# Mutating a nanobody against a Bacteroidia protein

The target is a dinitrogenase iron-molybdenum cofactor biosynthesis domain-containing protein from Bacteroidia.

Target sequence: MSNLKNQKKHHPMKVAITSSGKELTSLPDKRFGRCNCFVIYDTESDSVEVVDNPSRDYNEGAGPAAMQLIASKGAGKIITGHLGGKAASVAKQLGIEMTPLDDNQRSVEEVIQMIKQNS

Starting nanobody, numbered sequentially like the target: QVQLVETGGGLVQTGGSLRLSCKASGRTSSLREMGWFRQAPGKERDFVAKINWRNGSTTYADSVKGRFTISRDNASNMVYLLMNNLKPEDTAVYYCAASTLKVITTEWNLWFKYWGQGTQVTVSS

Predicted complex (target, then binder):
Amino acid sequence: MSNLKNQKKHHPMKVAITSSGKELTSLPDKRFGRCNCFVIYDTESDSVEVVDNPSRDYNEGAGPAAMQLIASKGAGKIITGHLGGKAASVAKQLGIEMTPLDDNQRSVEEVIQMIKQNS
Amino acid sequence: QVQLVETGGGLVQTGGSLRLSCKASGRTSSLREMGWFRQAPGKERDFVAKINWRNGSTTYADSVKGRFTISRDNASNMVYLLMNNLKPEDTAVYYCAASTLKVITTEWNLWFKYWGQGTQVTVSS
Repeated sequence: MSNLKNQKKHHPMKVAITSSGKELTSLPDKRFGRCNCFVIYDTESDSVEVVDNPSRDYNEGAGPAAMQLIASKGAGKIITGHLGGKAASVAKQLGIEMTPLDDNQRSVEEVIQMIKQNS
Repeated sequence: QVQLVETGGGLVQTGGSLRLSCKASGRTSSLREMGWFRQAPGKERDFVAKINWRNGSTTYADSVKGRFTISRDNASNMVYLLMNNLKPEDTAVYYCAASTLKVITTEWNLWFKYWGQGTQVTVSS
């Protein structure tokens, strides 16, 4: 709506969705730090970027590393199934909101369409 | 919800030209990008060109830059691909595609939702 909001707490203009694959038909991934990839949807430009998740293979620290990755892409909101305590702490510090995945088995593109519909 | 129909394929000699057309129908107001992809026998579908439906900016695969031109006519819901200086390696089924999203990733084919049936282009020696 208004583009006059400059405060960190109210700018979920880019939404990161944890995905099991790179296709529009892929299901979201329940995991955050070890998800296959992220789909970054920008609600203002109506654009999508698929971002590989190298932290899925880390021995430790996958959640915080993944959070830093999506923050570097400008995400202000994440949609995922589970957020571990360390990742949740980093999200809070960065002002990134978390919304849990719906149980309805919607594809990532369908999740994006729901975001568009409710905007 | 969006239907795409390609026309204009055919047989052409090396060095020749061909123009493909794509008519979009249905809920076209939601479209953000349209493009062309091609698939040669036994190969995966490859990106050829795309155009931003709203501002007209274009992107081309390196293999067709300088030879192919994508254009649009929003009033008629048409997208065109003018193919000049055709080579045998351009032989493929050409598909028109459309997306309701602006696709930033290099794997563009994975995020185009609507696809036409395809039109054959055959470039003979």

All structures and binding outcomes here are computed predictions, not measurements.

1. Leucine in place of Ile104, in the binder's CDR3, gives a large predicted gain. Both residues touch target Ser47 and share a backbone hydrogen bond with Val48, but leucine also lies against Val48 and Glu49. Binder Thr105 gains a hydrogen bond to the target's Val50 backbone. Branching farther from the main chain may let leucine settle closer to this strand. The variant becomes the template, the best design so far, on which further mutations are made.

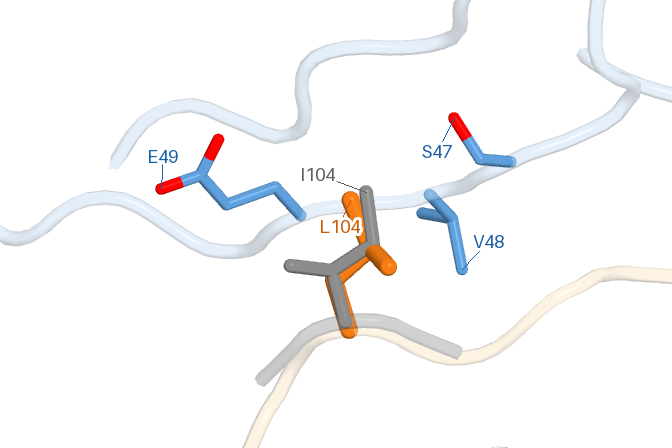
Leucine in place of Ile104 beside target Ser47, Val48 and Glu49, with the old side chain gray, the new one orange and target residues blue. Only one of the repeated predictions is pictured each time, with dashes for its possible hydrogen bonds; the description keeps to bonds found in a majority of the models.

2. Glutamine in place of Glu107, in CDR3, is predicted to be harmless but no improvement. Either residue only grazes target Lys22, so the charge seems to matter little, although binder Thr105 loses its new hydrogen bond. The template stays.

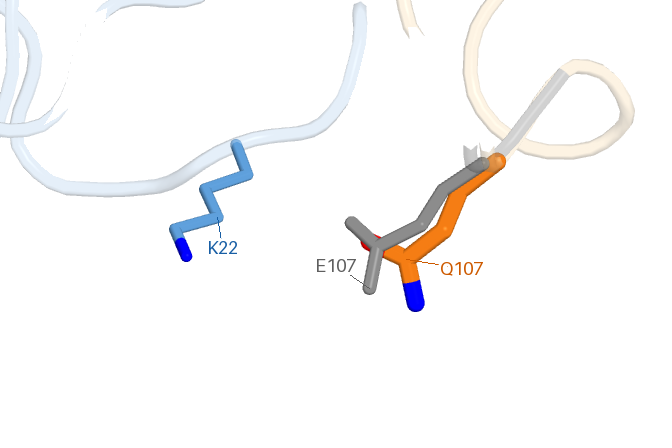
Glutamine in place of Glu107 near target Lys22.

3. With tyrosine in place of Phe112, in CDR3, the predicted effect is positive. Both rings merely brush target Leu24, but neighboring binder Trp111 now reaches target Val108, which suggests an indirect benefit. This variant is the new template.

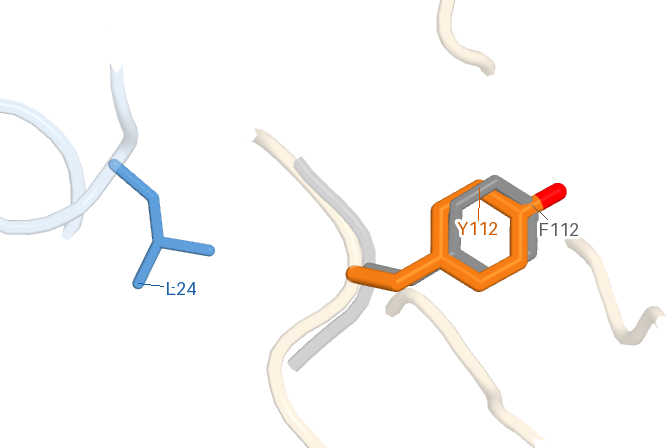
Tyrosine in place of Phe112 near target Leu24.

4. Asparagine in place of Thr105, in CDR3, brings a predicted loss. The hydrogen bond to the target's Val50 backbone survives, while side-chain contact shifts from Val50 to Glu49. Binder Arg32 also loses its packing against target Asp46. These small shifts offer no firm explanation, and threonine stays.

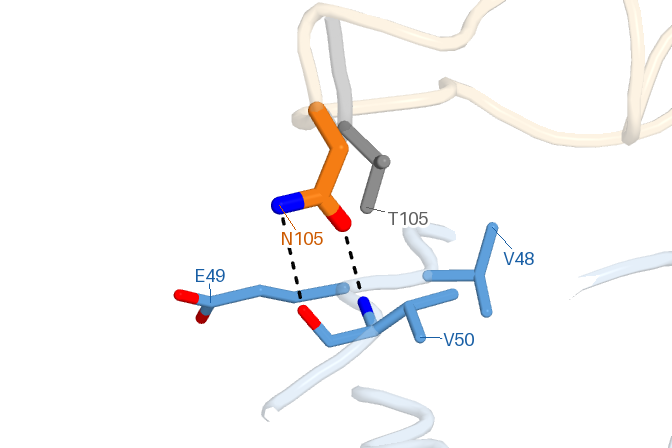
Asparagine in place of Thr105 beside target Val48, Glu49 and Val50.

5. Glutamate in place of Leu101, in CDR3, is predicted to be very harmful. Leucine rests on a hydrophobic patch formed by target Tyr41, Val48 and Ile112, whereas the variant has no reliably modelled binding position. Burying a charge there is probably costly. The template is unchanged.

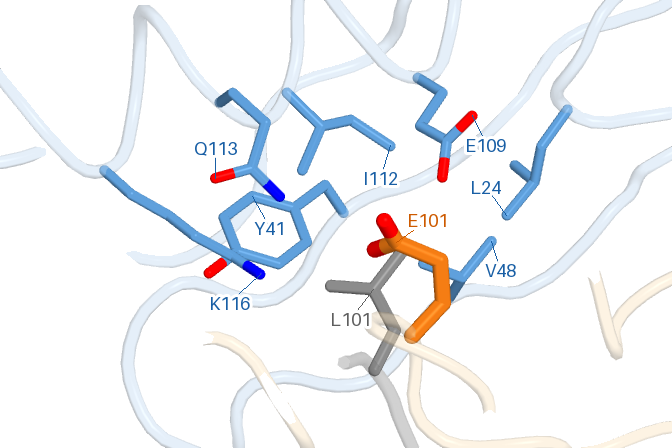
Glutamate in place of Leu101, with target Tyr41, Val48 and Ile112 among the residues shown.

6. Methionine in place of Leu101, together with tyrosine in place of Trp111 in CDR3, gives a large predicted loss. In the template, Trp111 hydrogen-bonds to the target's Lys22 backbone and nestles among Glu23, Leu24, Val39, Val48, Val50, Val108, Glu109 and Ile112. The variant cannot be placed with confidence. Tyrosine may fill that pocket poorly, but methionine could share the blame. Neither is kept.

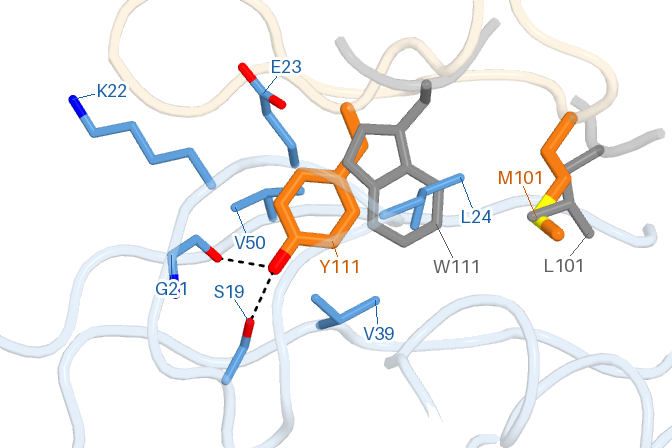
Tyrosine in place of Trp111 and methionine in place of Leu101, with target Lys22, Leu24, Val39 and Val50.

7. Leucine in place of Thr100 and phenylalanine in place of Leu101, both in CDR3, are jointly predicted to be helpful. Position 100 trades hydrogen bonds with target Gln113 and Lys116 for glancing contact with Glu109 and Gln113. Phe101 keeps the hydrophobic patch and extends to target Glu109, a contact that binder Trp111 gives up. The larger ring plausibly covers the patch better, though neither mutation is isolated. Both enter the template.

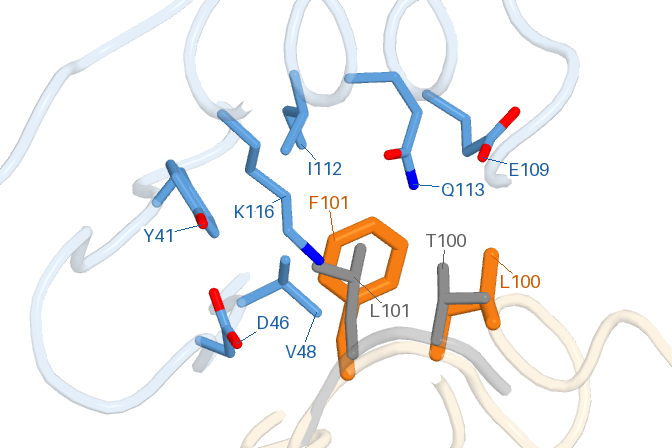
Phenylalanine in place of Leu101 and leucine in place of Thr100, with target Tyr41, Val48, Glu109, Ile112 and Gln113.

8. For valine in place of Leu100, the predicted effect is negative. Faint contact with target Glu109 and Gln113 becomes equally faint contact with Asp46 and Gln113, which explains little. Leucine remains.

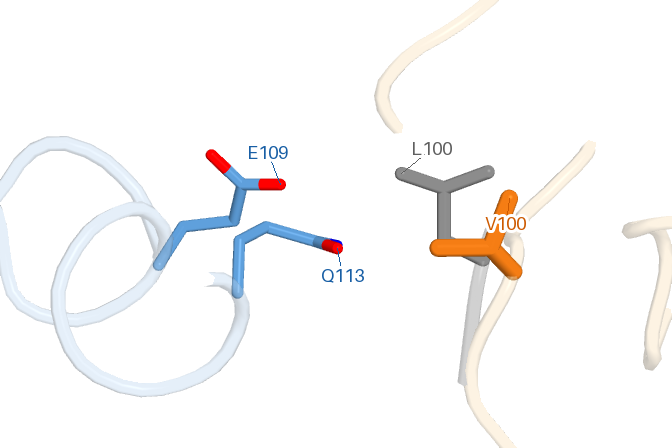
Valine in place of Leu100 near target Glu109 and Gln113.

9. Three CDR3 mutations, leucine in place of Val103, phenylalanine in place of Trp111 and lysine in place of Tyr112, produce a large predicted loss. In the template, Val103 leans on target Val48 and Tyr112 skims Leu24; the variant yields no dependable complex. Phenylalanine is a likely contributor, being smaller than tryptophan and lacking its hydrogen-bonding ring nitrogen. All three are discarded.

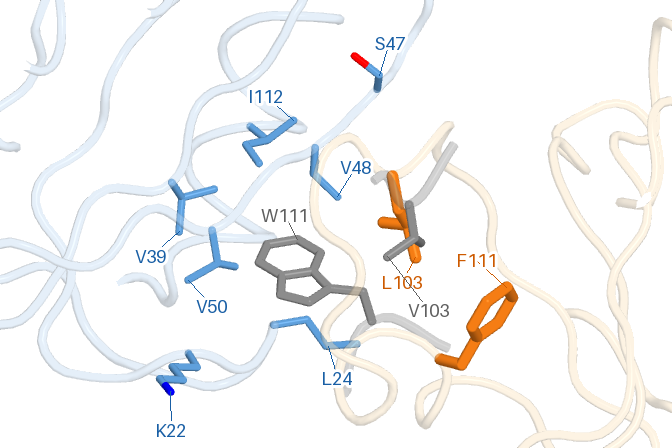
Phenylalanine in place of Trp111 and leucine in place of Val103, laid onto the template's pose near target Lys22, Leu24, Val48 and Val50.

10. Isoleucine in place of Leu104, asparagine in place of Thr105 and glycine in place of Leu110, all in CDR3, are together predicted to be neutral. Isoleucine now matches leucine's contacts, so its fit seems to depend on context. Asn105 touches both target Glu49 and Val50. Gly110 gives up contact with target Lys22 and Glu23 but preserves the backbone hydrogen bond with Leu24. Elsewhere, binder Trp108 gains contact with target Lys22 while binder Glu107 loses a salt bridge to it. Such changes may cancel, and the template stands.

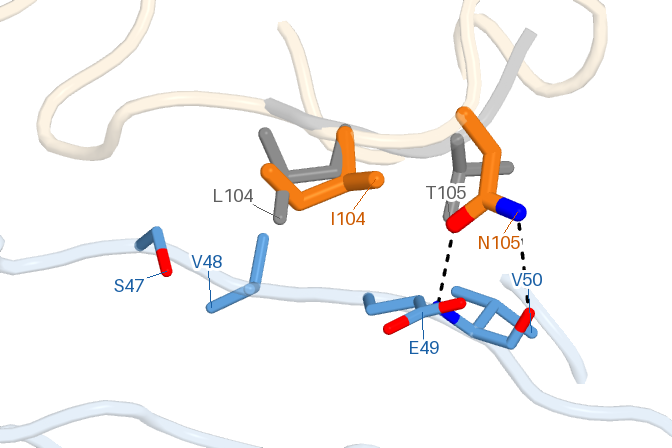
Isoleucine in place of Leu104 and asparagine in place of Thr105 along target Ser47 to Val50.

11. Aspartate in place of Asn55, in CDR2, combined with asparagine in place of Thr105, is predicted to make little difference. Position 55 has no lasting target contact either way. Asn105 retains threonine's contacts with target Val50 and adds Glu49, without evident benefit. Neither mutation is carried forward.

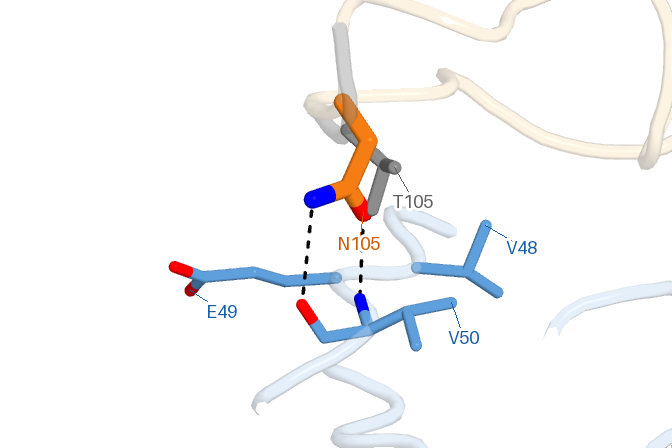
Asparagine in place of Thr105 next to target Val48, Glu49 and Val50.

12. Valine in place of Met34 in CDR1, with asparagine in place of both Thr105 and Trp108 in CDR3, yields a predicted gain. Position 34 makes no steady target contact before or after. Asn105 again spans target Glu49 and Val50, and Asn108 lightly touches Val50, where tryptophan had no stable partner. Binder Trp111 regains target Glu109, while binder Val103 loosens from target Val48 and the salt bridge to Lys22 disappears. Since Asn105 has not helped before, the other mutations may be reshaping the loop, but credit cannot be assigned. All three join the template.

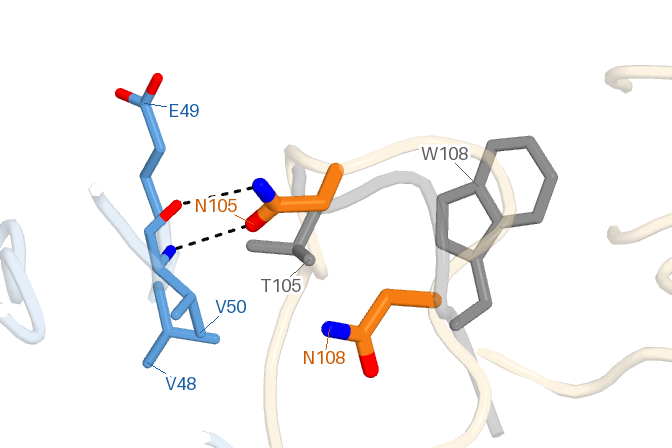
Asparagine in place of Thr105 and Trp108 near target Val48, Glu49 and Val50.

13. The predicted effect of histidine in place of Asn105, glutamate in place of Leu110 and phenylalanine in place of Trp111 is strongly negative. No trustworthy binding arrangement emerges. The template's Leu110 lies against target Lys22 and Glu23, so glutamate might be repelled by the latter. This variant also shares the removal of Trp111 with earlier large losses. The template is retained.

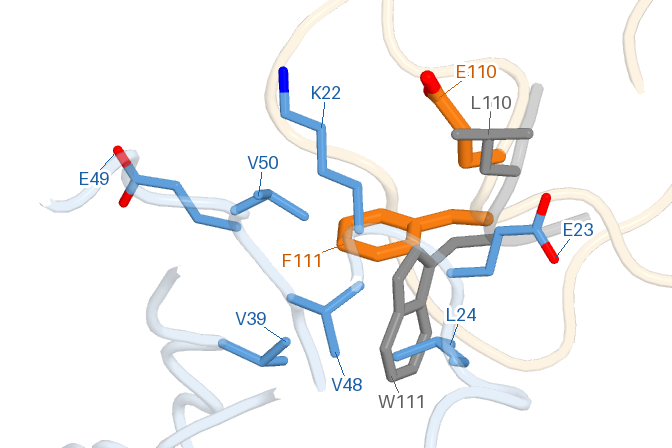
Phenylalanine in place of Trp111 and glutamate in place of Leu110, with target Lys22, Glu23, Leu24 and Val50.

14. Tyrosine in place of Leu100, leucine in place of Val103 and tyrosine in place of Leu104 are predicted to be very harmful together. Positions 100 and 103 remain marginal contacts. Tyr104 still meets target Ser47 and Glu49 but loses Val48, including the backbone hydrogen bond, and binder Asn105 no longer rests against target Glu49 and Val50. The bulky ring may pry the loop off the strand. None is adopted.

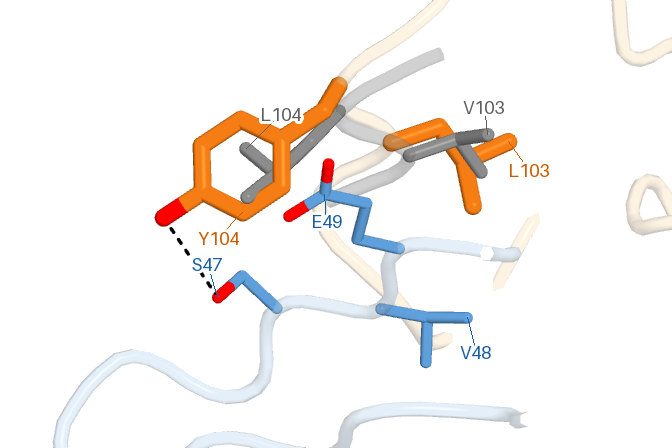
Tyrosine in place of Leu104 and leucine in place of Val103 along target Ser47, Val48 and Glu49.

15. A large predicted loss follows from leucine in place of Lys113, in CDR3. Lysine forms a salt bridge with target Glu109 and lies against Leu24; leucine cannot pair with the acid and hardly reaches Leu24. Binder Leu110 also loses its backbone hydrogen bond and Asn105 its packing, suggesting that the salt bridge steadies the whole loop. Lysine stays.

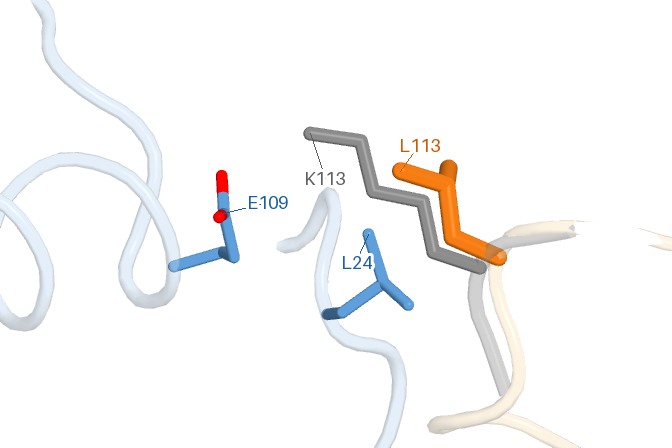
Leucine in place of Lys113 near target Leu24 and Glu109.

16. Valine in place of Leu110 has a strongly negative predicted effect. It still touches target Glu23 but loses Lys22 and the backbone hydrogen bond with Leu24, while binder Trp111 loses target Glu109. Glycine kept that bond in variant 10, so the problem is probably valine's branching next to the main chain rather than its smaller size. The mutation is dropped.

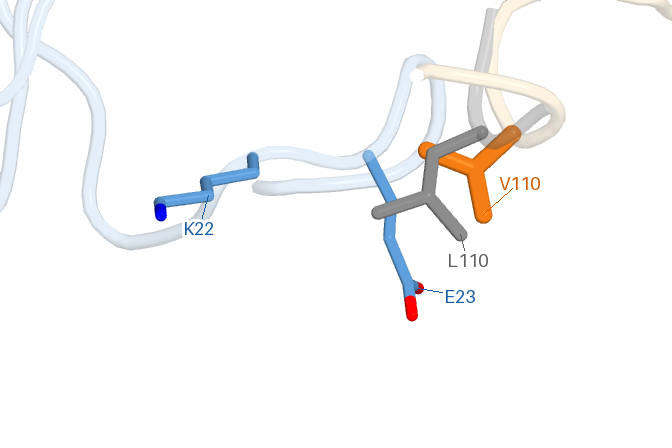
Valine in place of Leu110 beside target Lys22 and Glu23.

The best design overall is variant 12, a large predicted gain over the start, with a confidently modelled interface. It carries the new residues Val34, Leu100, Phe101, Leu104, Asn105, Asn108 and Tyr112.

Final sequence: QVQLVETGGGLVQTGGSLRLSCKASGRTSSLREVGWFRQAPGKERDFVAKINWRNGSTTYADSVKGRFTISRDNASNMVYLLMNNLKPEDTAVYYCAASLFKVLNTENNLWYKYWGQGTQVTVSS

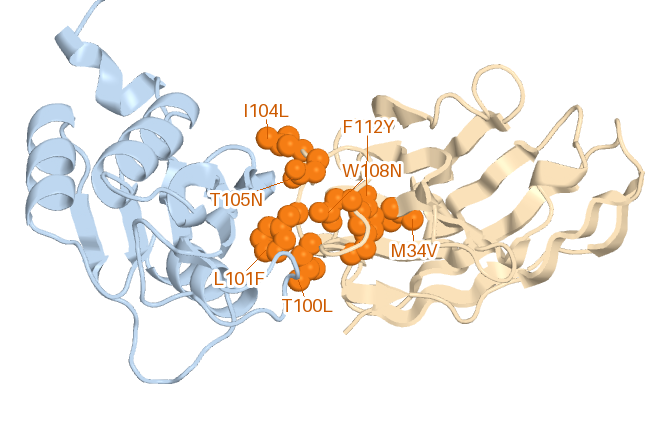
The final complex, with the target pale blue, the binder pale orange and side chains that differ from the start as orange spheres.

Against this target, the predictions favor an interface carried by CDR3 and anchored on hydrophobic surface. Binder position 101 suits phenylalanine or leucine against target Tyr41, Val48 and Ile112. Position 111 appears to need tryptophan in the pocket around target Leu24, Val39 and Val50, although it is only replaced alongside other mutations.

The predictions also favor backbone pairing: binder Lys102 and Leu104 with the target's Asp46 to Val48 stretch, and binder Leu110 with target Leu24. A small polar residue at binder position 105 hydrogen-bonds to the target's Val50 backbone, with asparagine's value depending on context. Positive charge is favored at binder position 113, opposite target Glu109, and binder Arg32 in CDR1 adds a salt bridge to target Asp46. At the margins, leucine is preferred to valine at binder position 100, and tyrosine to phenylalanine at 112.

The binder changes to avoid, by these predictions, are an acid at 101, valine at 110, leucine at 113 and, less certainly, a smaller ring at 111 or a bulky one at 104.